# Mutating a minibinder against ScpB

The target is the SMC-Scp complex subunit ScpB from Acidocella, possibly just one domain of it.

Target sequence: MSETDQNQALRLAEAVVFAATQPVTPRVLANLLPEDADVDAVMAALAALYAPRGVNLVQVAGGWQFRTAPDIAPALRKVVELPRRLPRVAMETLAIVAYHQPVTRTEIEEIRGASLSQTTLDLLLENGLVTPKGRRETPGRPTLWGTTPAFLAQFGLNSLRDLPRREELLIDPSGPSTAAAPAEAGTSA

Starting binder: MSEELKKKLEAFAKKQGLPTDEFYVDENGKLRFPDDDDDDDDGLSANADIFIYKLYLFLYYRYI

Predicted structure:
């Protein structure tokens, strides 16, 4: 592929990622770019062009998307009025689902140490962030909850493996209990 | 107590490349941000584990 053709492929990839409202998949890129273009090579070159800038090309939810650079994003939060955040209880609930999935409502309440309102769960459903993942085979057959691809996109994650590892969360745990045993801490009341 | 919790959260935030000067722990042990509504009754539980605070902090800064 000529240098002019390669430059045109870069410009096309850049434009489609810029215009898209969702992460751009390899399939979309393969259909858009010239048939002889190496999609991975084009996207790697595009990522390199943006690496030193305030906007970076990242892989999110199995596709490519432009996002503010990680070192710039916090400063923008102070100056730019952002869309309304989820309520704190919804964010806390979402964090529990993301990390403990598949998880029942009762298990979420145990981890939170507080009841979970239907309003909170409905809000997460309406935003497409959680979804039923089946039922636990125990009396009552409660619904199991898990996160969605939209959750990955919203938080700029390529997969659930991009969440902090358990070890990173346990750097300095409260008392002798592990994070896997918050119920044991609850019995000490 | 809240100062020890704040130090732990700051260390986690620093390791994750997150801001360390935008959040604080109030007198009741609650994780707070400068743009919080003071009347947020459905916020983080008063007895939240540091584990949950770390998860919340990680997600809070990525919700853009």
């Amino acid at each position: 592929m000529s240098e002019t053709d390669q430059n045109q492929a870069l410009r096309l990839a850049e434009a489609v990622v810029f215009a898209a409202t969702q992460p751009v998949t390899p399939r979309v890129l393969a259909n858009l770019l010239p048939e002889d273009a190496d999609v991975d090579a084009v996207m790697a070159a595009l990522a390199a062009l943006y690496a030193p800038r305030g906007v970076n090309l990242v892989q999110v939810a199995g596709g490519w998307q432009f996002r503010t650079a990680p070192d710039i994003a916090p400063a923008l939060r102070k100056v730019v009025e952002l869309p309304r955040r989820l309520p704190r209880v919804a964010m806390e609930t979402l964090a529990i689902v993301a990390y403990h999935q598949p998880v029942t409502r009762t298990e979420i309440e145990e981890i939170r140490g507080a009841s979970l309102s239907q309003t909170t769960l409905d809000l997460l459903l309406e935003n497409g962030l959680v979804t039923p993942k089946g039922r636990r085979e125990t009396p009552g057959r409660p619904t199991l909850w898990g996160t969605t691809p939209a959750f990955l996109a919203q938080f700029g994650l390529n997969s659930l493996r991009d969440l902090p590892r358990r070890e990173e969360l346990l750097i300095d745990p409260s008392g002798p209990s592990t994070a896997a045993a918050p119920a044991e801490a609850g019995t000490s009341a | 107590m809240s100062e020890e919790l704040k130090k732990k959260l700051e260390a986690f935030a620093k390791k994750q490349g997150l801001p360390t000067d935008e959040f604080y722990v109030d007198e009741n042990g609650k994780l707070r941000f400068p743009d919080d509504d003071d009347d947020d009754d459905d916020g983080l539980s008063a007895n939240a584990d540091i584990f949950i605070y770390k998860l919340y902090l990680f997600l809070y800064y990525r919700y853009i």

All structures and changes in binding described here are predictions, not measurements.

## Design 1: Gln16Phe and Ser45Pro

Gln16 sits in the binder's first helix and Ser45 in a loop. Their contacts are unknown, because the starting binder cannot be placed reliably on the target. With both mutated, predicted binding holds about steady. Phe16 rests against target Pro164 and Glu168, while Pro45 finds no lasting partner. The starting sequence remains the baseline.

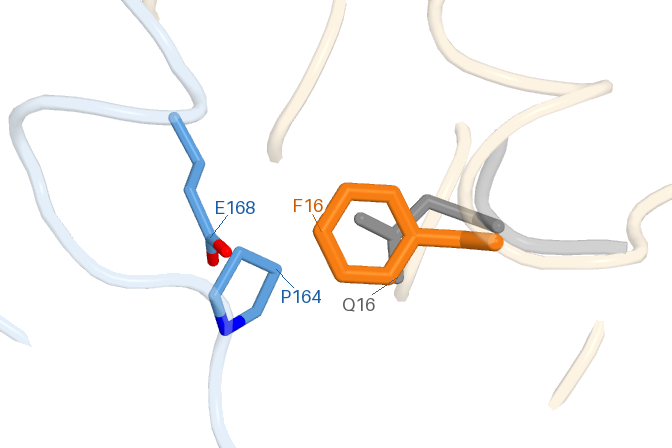
Gln16Phe beside target Pro164 and Glu168, with the old side chain gray, the new one orange and target residues blue. Only one of the repeated predictions is pictured each time, with dashes for its possible hydrogen bonds; the text counts only contacts that most of the models share.

## Design 2: Lys15Arg, Leu44Val and Ala48Leu

Lys15 is in the first helix and the other two are loop residues, all still without defined contacts. These mutations are expected to strengthen the complex. Arg15 hydrogen-bonds to the target backbone at Glu168 and Ile171, Val44 touches target Ala114, and Leu48 lies against target Glu92 and Arg112. Leucine plausibly covers more surface than alanine could, but the credit is shared. This becomes the baseline.

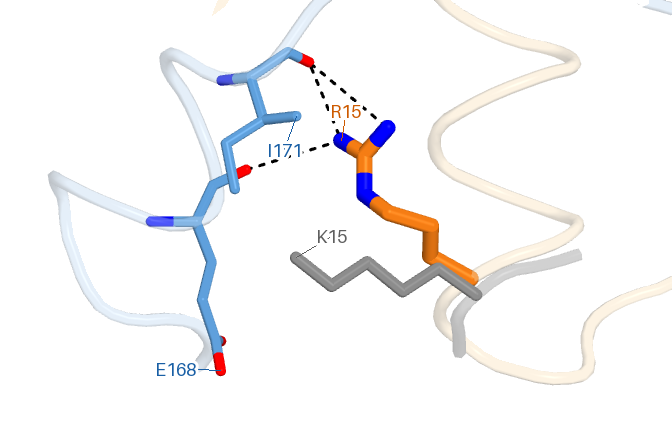
Lys15Arg with target Glu168 and Ile171.

## Design 3: Lys8Tyr and Leu59Met

Lys8, in the first helix, forms a salt bridge with target Asp172. Leu59, in the second, nestles against target Ala95, Phe151 and Phe155. The model reports impaired binding for the pair. Tyr8 trades the salt bridge for contact with target Pro173, while Met59 reaches target Met91 and Leu94 but leaves Phe151. Flexible methionine may fit this hydrophobic patch less snugly, though either mutation could be responsible. Neither is kept.

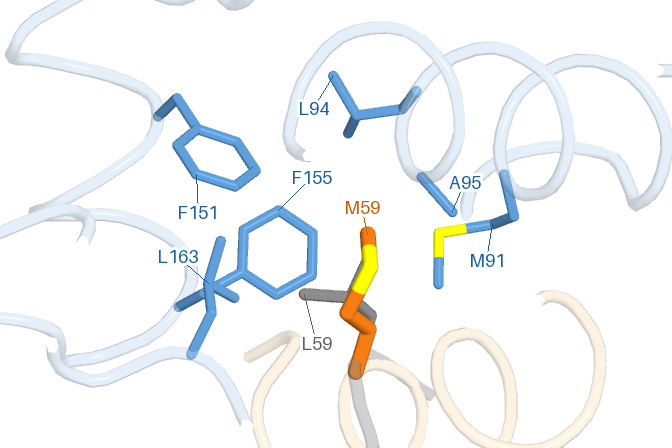
Leu59Met among target Met91, Leu94, Ala95, Phe151 and Phe155.

## Design 4: Leu55Ile and Arg62Ile

In the second helix, Leu55 touches target Ala95 and Tyr99, while Arg62 hydrogen-bonds to the target backbone at Phe155 and Gly156. Predicted binding weakens with the two isoleucines. Ile55 adds contact with target Leu169, but Ile62 cannot make arginine's hydrogen bonds, and binder Tyr63 loses target Leu86. Isoleucine branches close to the backbone, which may sit awkwardly in this helix. The baseline stands.

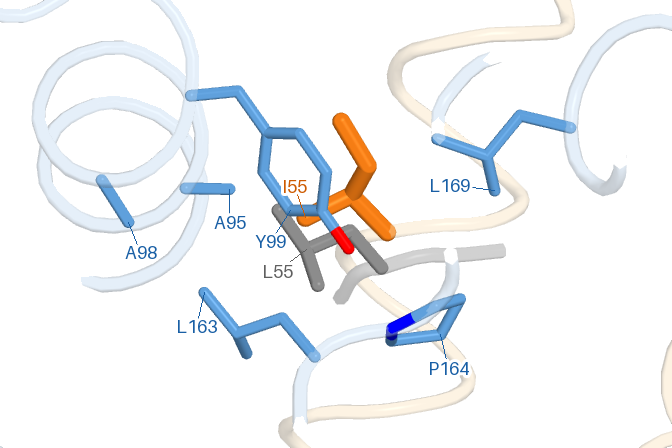
Leu55Ile near target Ala95, Tyr99 and Leu169.

## Design 5: Asp49Pro and Phe51Tyr

Loop residue Asp49 has no regular partner, and Phe51, in the second helix, leans on target Leu169 and Leu170. With both changed, binding rises in the model. Tyr51 keeps those leucines, adds target Tyr99 and hydrogen-bonds to target His100. Pro49 grazes target Ile111. The new hydroxyl may help, as may a stiffer loop leading into the helix. Both mutations join the baseline.

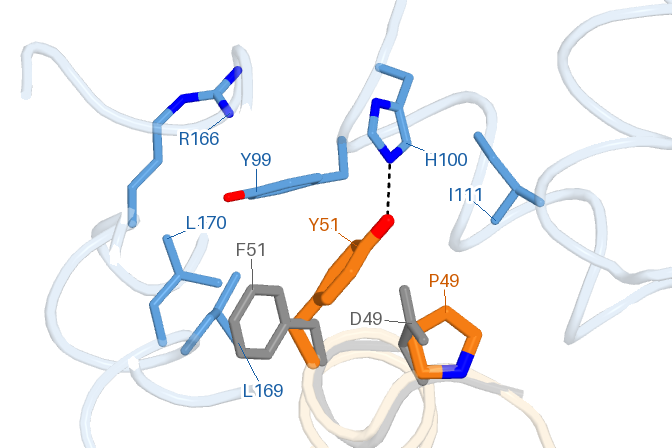
Phe51Tyr and Asp49Pro with target Tyr99, His100, Ile111, Leu169 and Leu170.

## Design 6: Ile64Gln

The binder's terminal Ile64 holds target Gln154 through its backbone alone. Glutamine here is expected to strengthen the complex. It retains a backbone link to Gln154, and it also touches and hydrogen-bonds to target Arg67. As this is the only mutation, the gain belongs to it, probably because an amide suits the polar surroundings better than a hydrocarbon. Gln64 is carried forward.

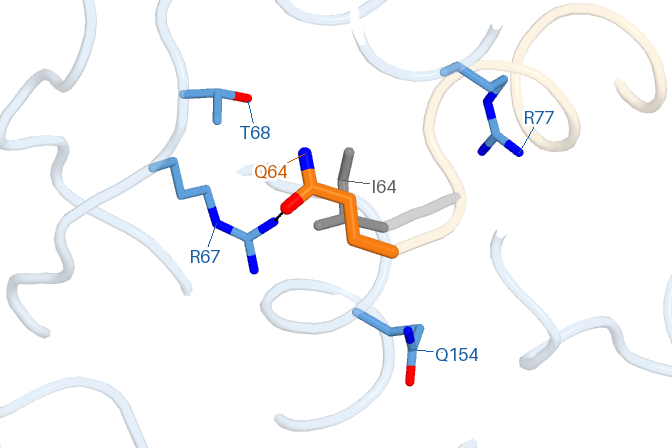
Ile64Gln near target Arg67 and Gln154.

## Design 7: Tyr56Phe and Phe58Leu

In the second helix, Tyr56 lies against target Met91 and Glu92, and Phe58 against target Leu157, Leu163 and Pro164. The model gives severely impaired binding. Phe56 keeps its neighbors and adds target Arg88, but Leu58 retains only Pro164. Binder Phe12 and Leu55 also lose touch with that proline. Shrinking residue 58 probably leaves a hydrophobic hollow underfilled, although the missing hydroxyl at 56 could matter too. Both mutations are dropped.

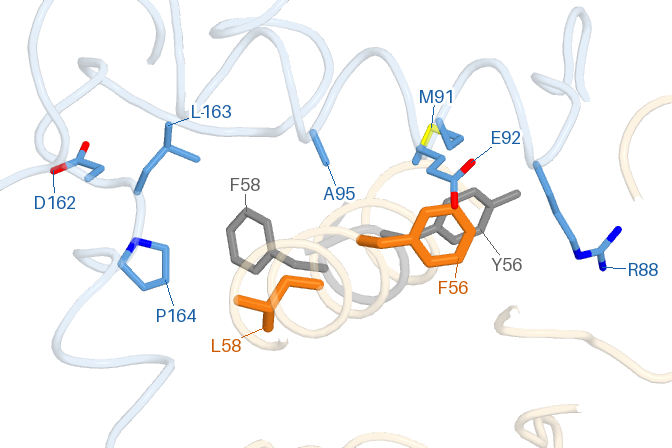
Tyr56Phe and Phe58Leu with target Arg88, Met91, Glu92, Leu163 and Pro164.

## Design 8: Arg15Lys, Tyr51Thr and Tyr63Trp

Arg15 now touches target Pro173, and Tyr51 has its hydrogen bond to target His100. Tyr63, in the binder's tail, bonds to the backbone of target Arg84 and contacts Arg85, Leu86, Gln154 and Phe155. Predicted binding is roughly preserved after all three swaps.

Lys15 has no stable contact, Thr51 loses His100 but keeps target Tyr99, Leu169 and Leu170, and Trp63 touches Arg84 without bonding to it. Either the lost contacts are dispensable or gains offset them, such as binder Ile52 meeting Tyr99. The baseline is unchanged.

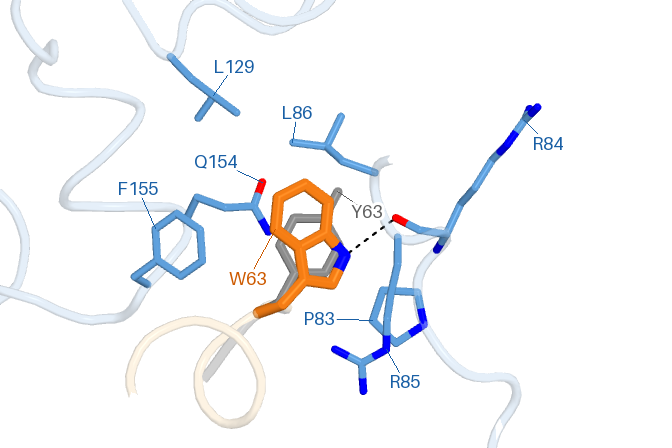
Tyr63Trp among target Arg84, Arg85, Leu86, Gln154 and Phe155.

## Design 9: Gln16Pro, Asp42Asn and Tyr56Glu

Gln16 hydrogen-bonds to target Glu168, the backbone of loop residue Asp42 bonds to target Arg88, and Tyr56 covers target Met91 and Glu92. With these three replaced, modelled binding drops sharply. Pro16 and Asn42 lose their partners. Glu56 gains a salt bridge to Arg88, but gives up Met91 and brings a negative charge close to Glu92. That repulsion could contribute, as could proline disturbing the first helix. None is kept.

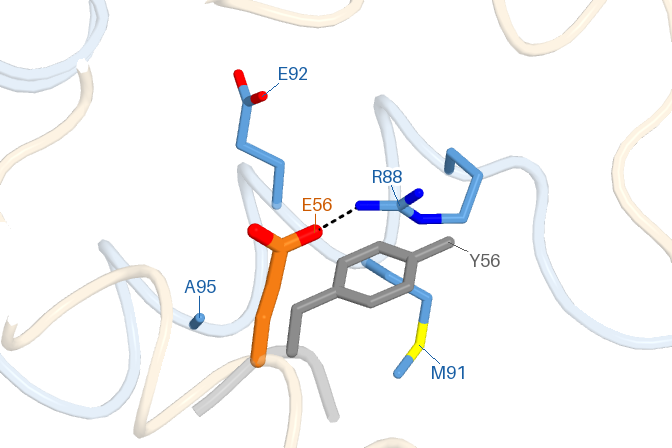
Tyr56Glu with target Arg88, Met91 and Glu92.

## Design 10: Tyr63Trp

This time Tyr63, with its hydrogen bond to the backbone of target Arg84, is mutated alone. The complex is expected to stay about as strong. Trp63 loses that bond but still meets target Arg85, Leu86, Gln154 and Phe155, suggesting that aromatic coverage is enough here. The baseline keeps tyrosine.

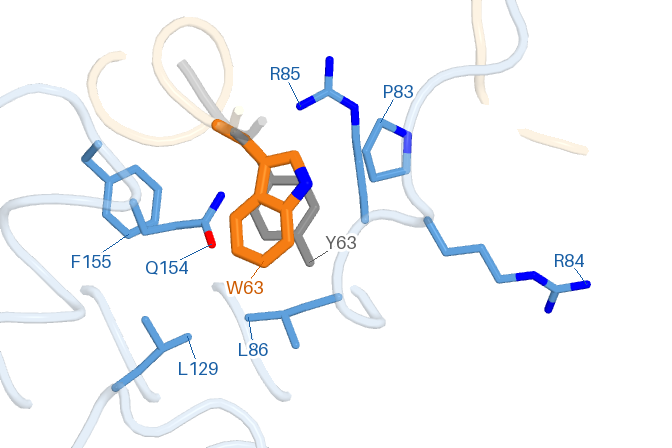
Tyr63Trp beside target Arg84, Arg85, Leu86 and Phe155.

## Design 11: Lys30Arg and Ser45Asp

Lys30, on a binder strand, has no consistent partner, while Ser45 hydrogen-bonds to target Glu92 through both side chain and backbone. The model reports improved binding. Yet Asp45 loses those bonds, and Arg30 sits near the like charge of target Arg88. Elsewhere, binder Arg32 settles against Arg88 and the backbone of binder Asp35 bonds to target Arg85. The loop may have rearranged, but the contacts do not clearly explain the gain. This becomes the baseline.

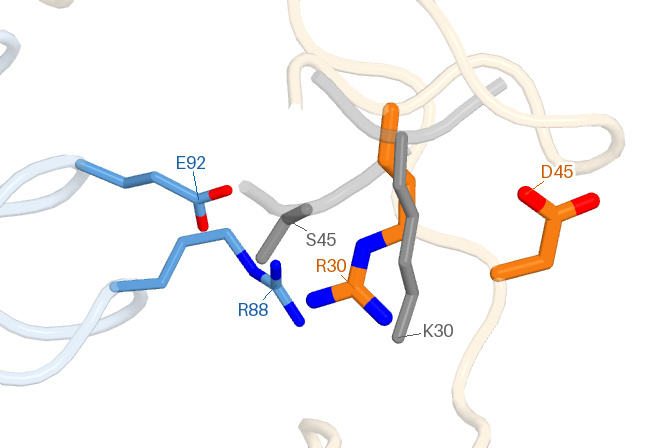
Ser45Asp and Lys30Arg with target Arg88 and Glu92, the old binder overlaid on the new pose.

## Design 12: Asp36Arg and Tyr56Asn

Loop residue Asp36 only brushes target Arg85 and Arg88, while Tyr56 spans target Arg88, Met91 and Glu92. Predicted binding is weaker with these mutations. Arg36 skims target Leu82, and Asn56 keeps only Glu92. The smaller side chain likely covers too little, and removing an acid near target arginines may add to the cost. The baseline stays.

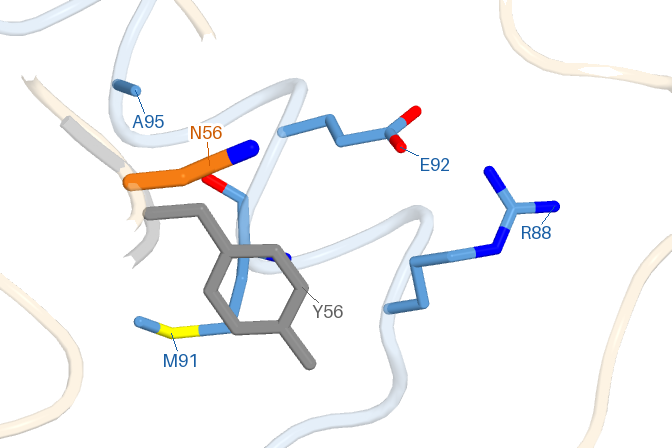
Tyr56Asn with target Arg88, Met91 and Glu92.

## Design 13: Arg62Asn

Arg62 bonds to the target backbone at Phe155 and Gly156 and lies along Leu157, while its own backbone bonds to target Arg67. With asparagine, binding holds about steady in the model. Asn62 makes only glancing contacts, though binder Tyr60 picks up target Arg85. Arginine's bonds thus seem dispensable, so the loss in design 4 may owe more to isoleucine's shape at 55 or 62. Arg62 is retained.

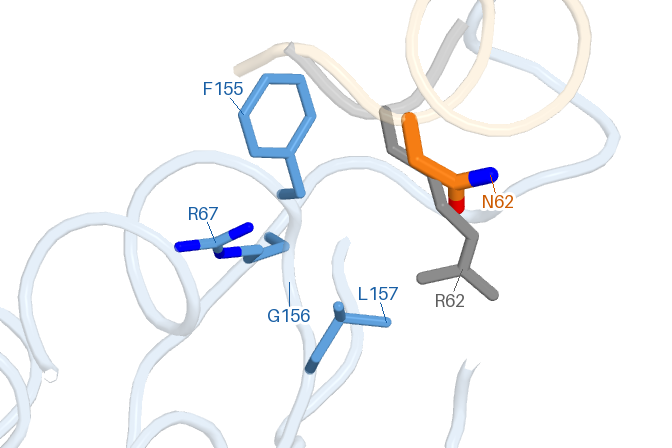
Arg62Asn near target Arg67, Phe155, Gly156 and Leu157.

## Design 14: Lys8Glu, Tyr60Arg and Tyr63Trp

Lys8 pairs with target Asp172, Tyr60 in the second helix touches target Arg77, and Tyr63 bonds to target Arg84. The mutations are expected to leave binding largely unchanged. Trp63 again loses its hydrogen bond, while Glu8 and Arg60 approach like charges on target Asp172 and Arg85. A new bond from binder Lys54 to the backbone of target Ile171 may compensate. This tolerance at position 8 hints that Leu59Met was the costlier change in design 3. The baseline stands.

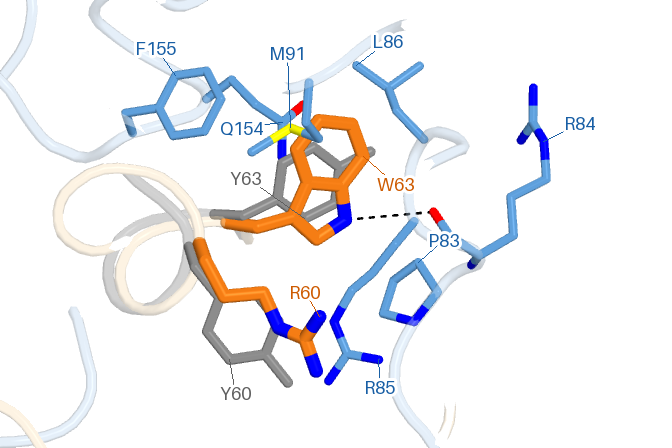
Tyr63Trp and Tyr60Arg with target Arg84, Arg85, Leu86 and Phe155.

## Design 15: Tyr63Trp

Tyr63, still bonded to target Arg84 and lying between Leu86 and Phe155, is mutated alone on the newer baseline. The model shows essentially unaltered binding. Trp63 extends to target Met91 but lacks the hydrogen bond, and the backbone of binder Arg62 releases target Arg67. The gains and losses seem to cancel, and tyrosine stays.

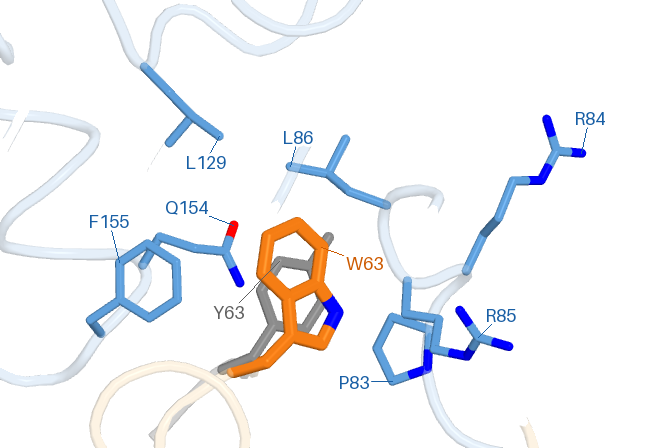
Tyr63Trp surrounded by target Arg84, Arg85, Leu86, Gln154 and Phe155.

## The best design and what ScpB wants

Design 11 is the best overall, with a confidently modelled interface and far better predicted binding than the start. It carries Lys15Arg, Lys30Arg, Leu44Val, Ser45Asp, Ala48Leu, Asp49Pro, Phe51Tyr and Ile64Gln.

Final binder: MSEELKKKLEAFAKRQGLPTDEFYVDENGRLRFPDDDDDDDDGVDANLPIYIYKLYLFLYYRYQ

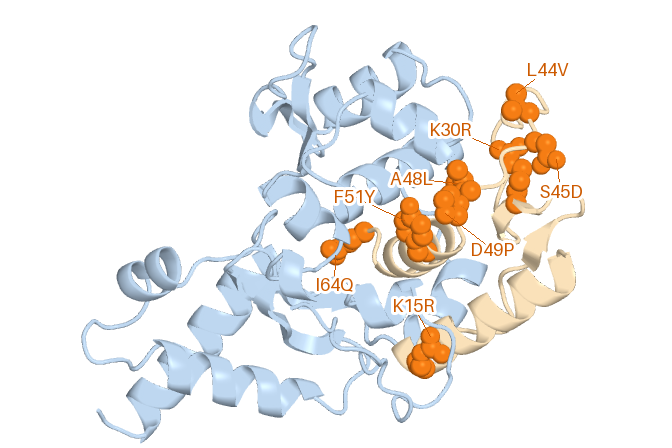
The final complex, with the target pale blue, the binder pale orange and side chains that differ from the start as orange spheres.

The predictions favor a hydrophobic face on the binder's second helix: Leu55 against target Ala95 and Tyr99, Phe58 against Leu157, Leu163 and Pro164, Leu59 against Phe151 and Phe155, and Tyr56 across Met91 and Glu92. Every design that altered this face fared worse, though each carried more than one mutation.

Around that core, they favor a polar end such as Gln64 reaching target Arg67, the only gain traced to a single mutation. Leu48, Pro49 and Tyr51 belong to improved combinations, and binder Asp35, Asp37 and Asp40 complement target Arg85 and Arg88. Position 63 accepts tyrosine or tryptophan, and position 62 tolerates asparagine.

The predictions argue for avoiding smaller or acidic replacements for the aromatics at 56 and 58, reshaped leucines at 55 and 59, and probably proline in the first helix.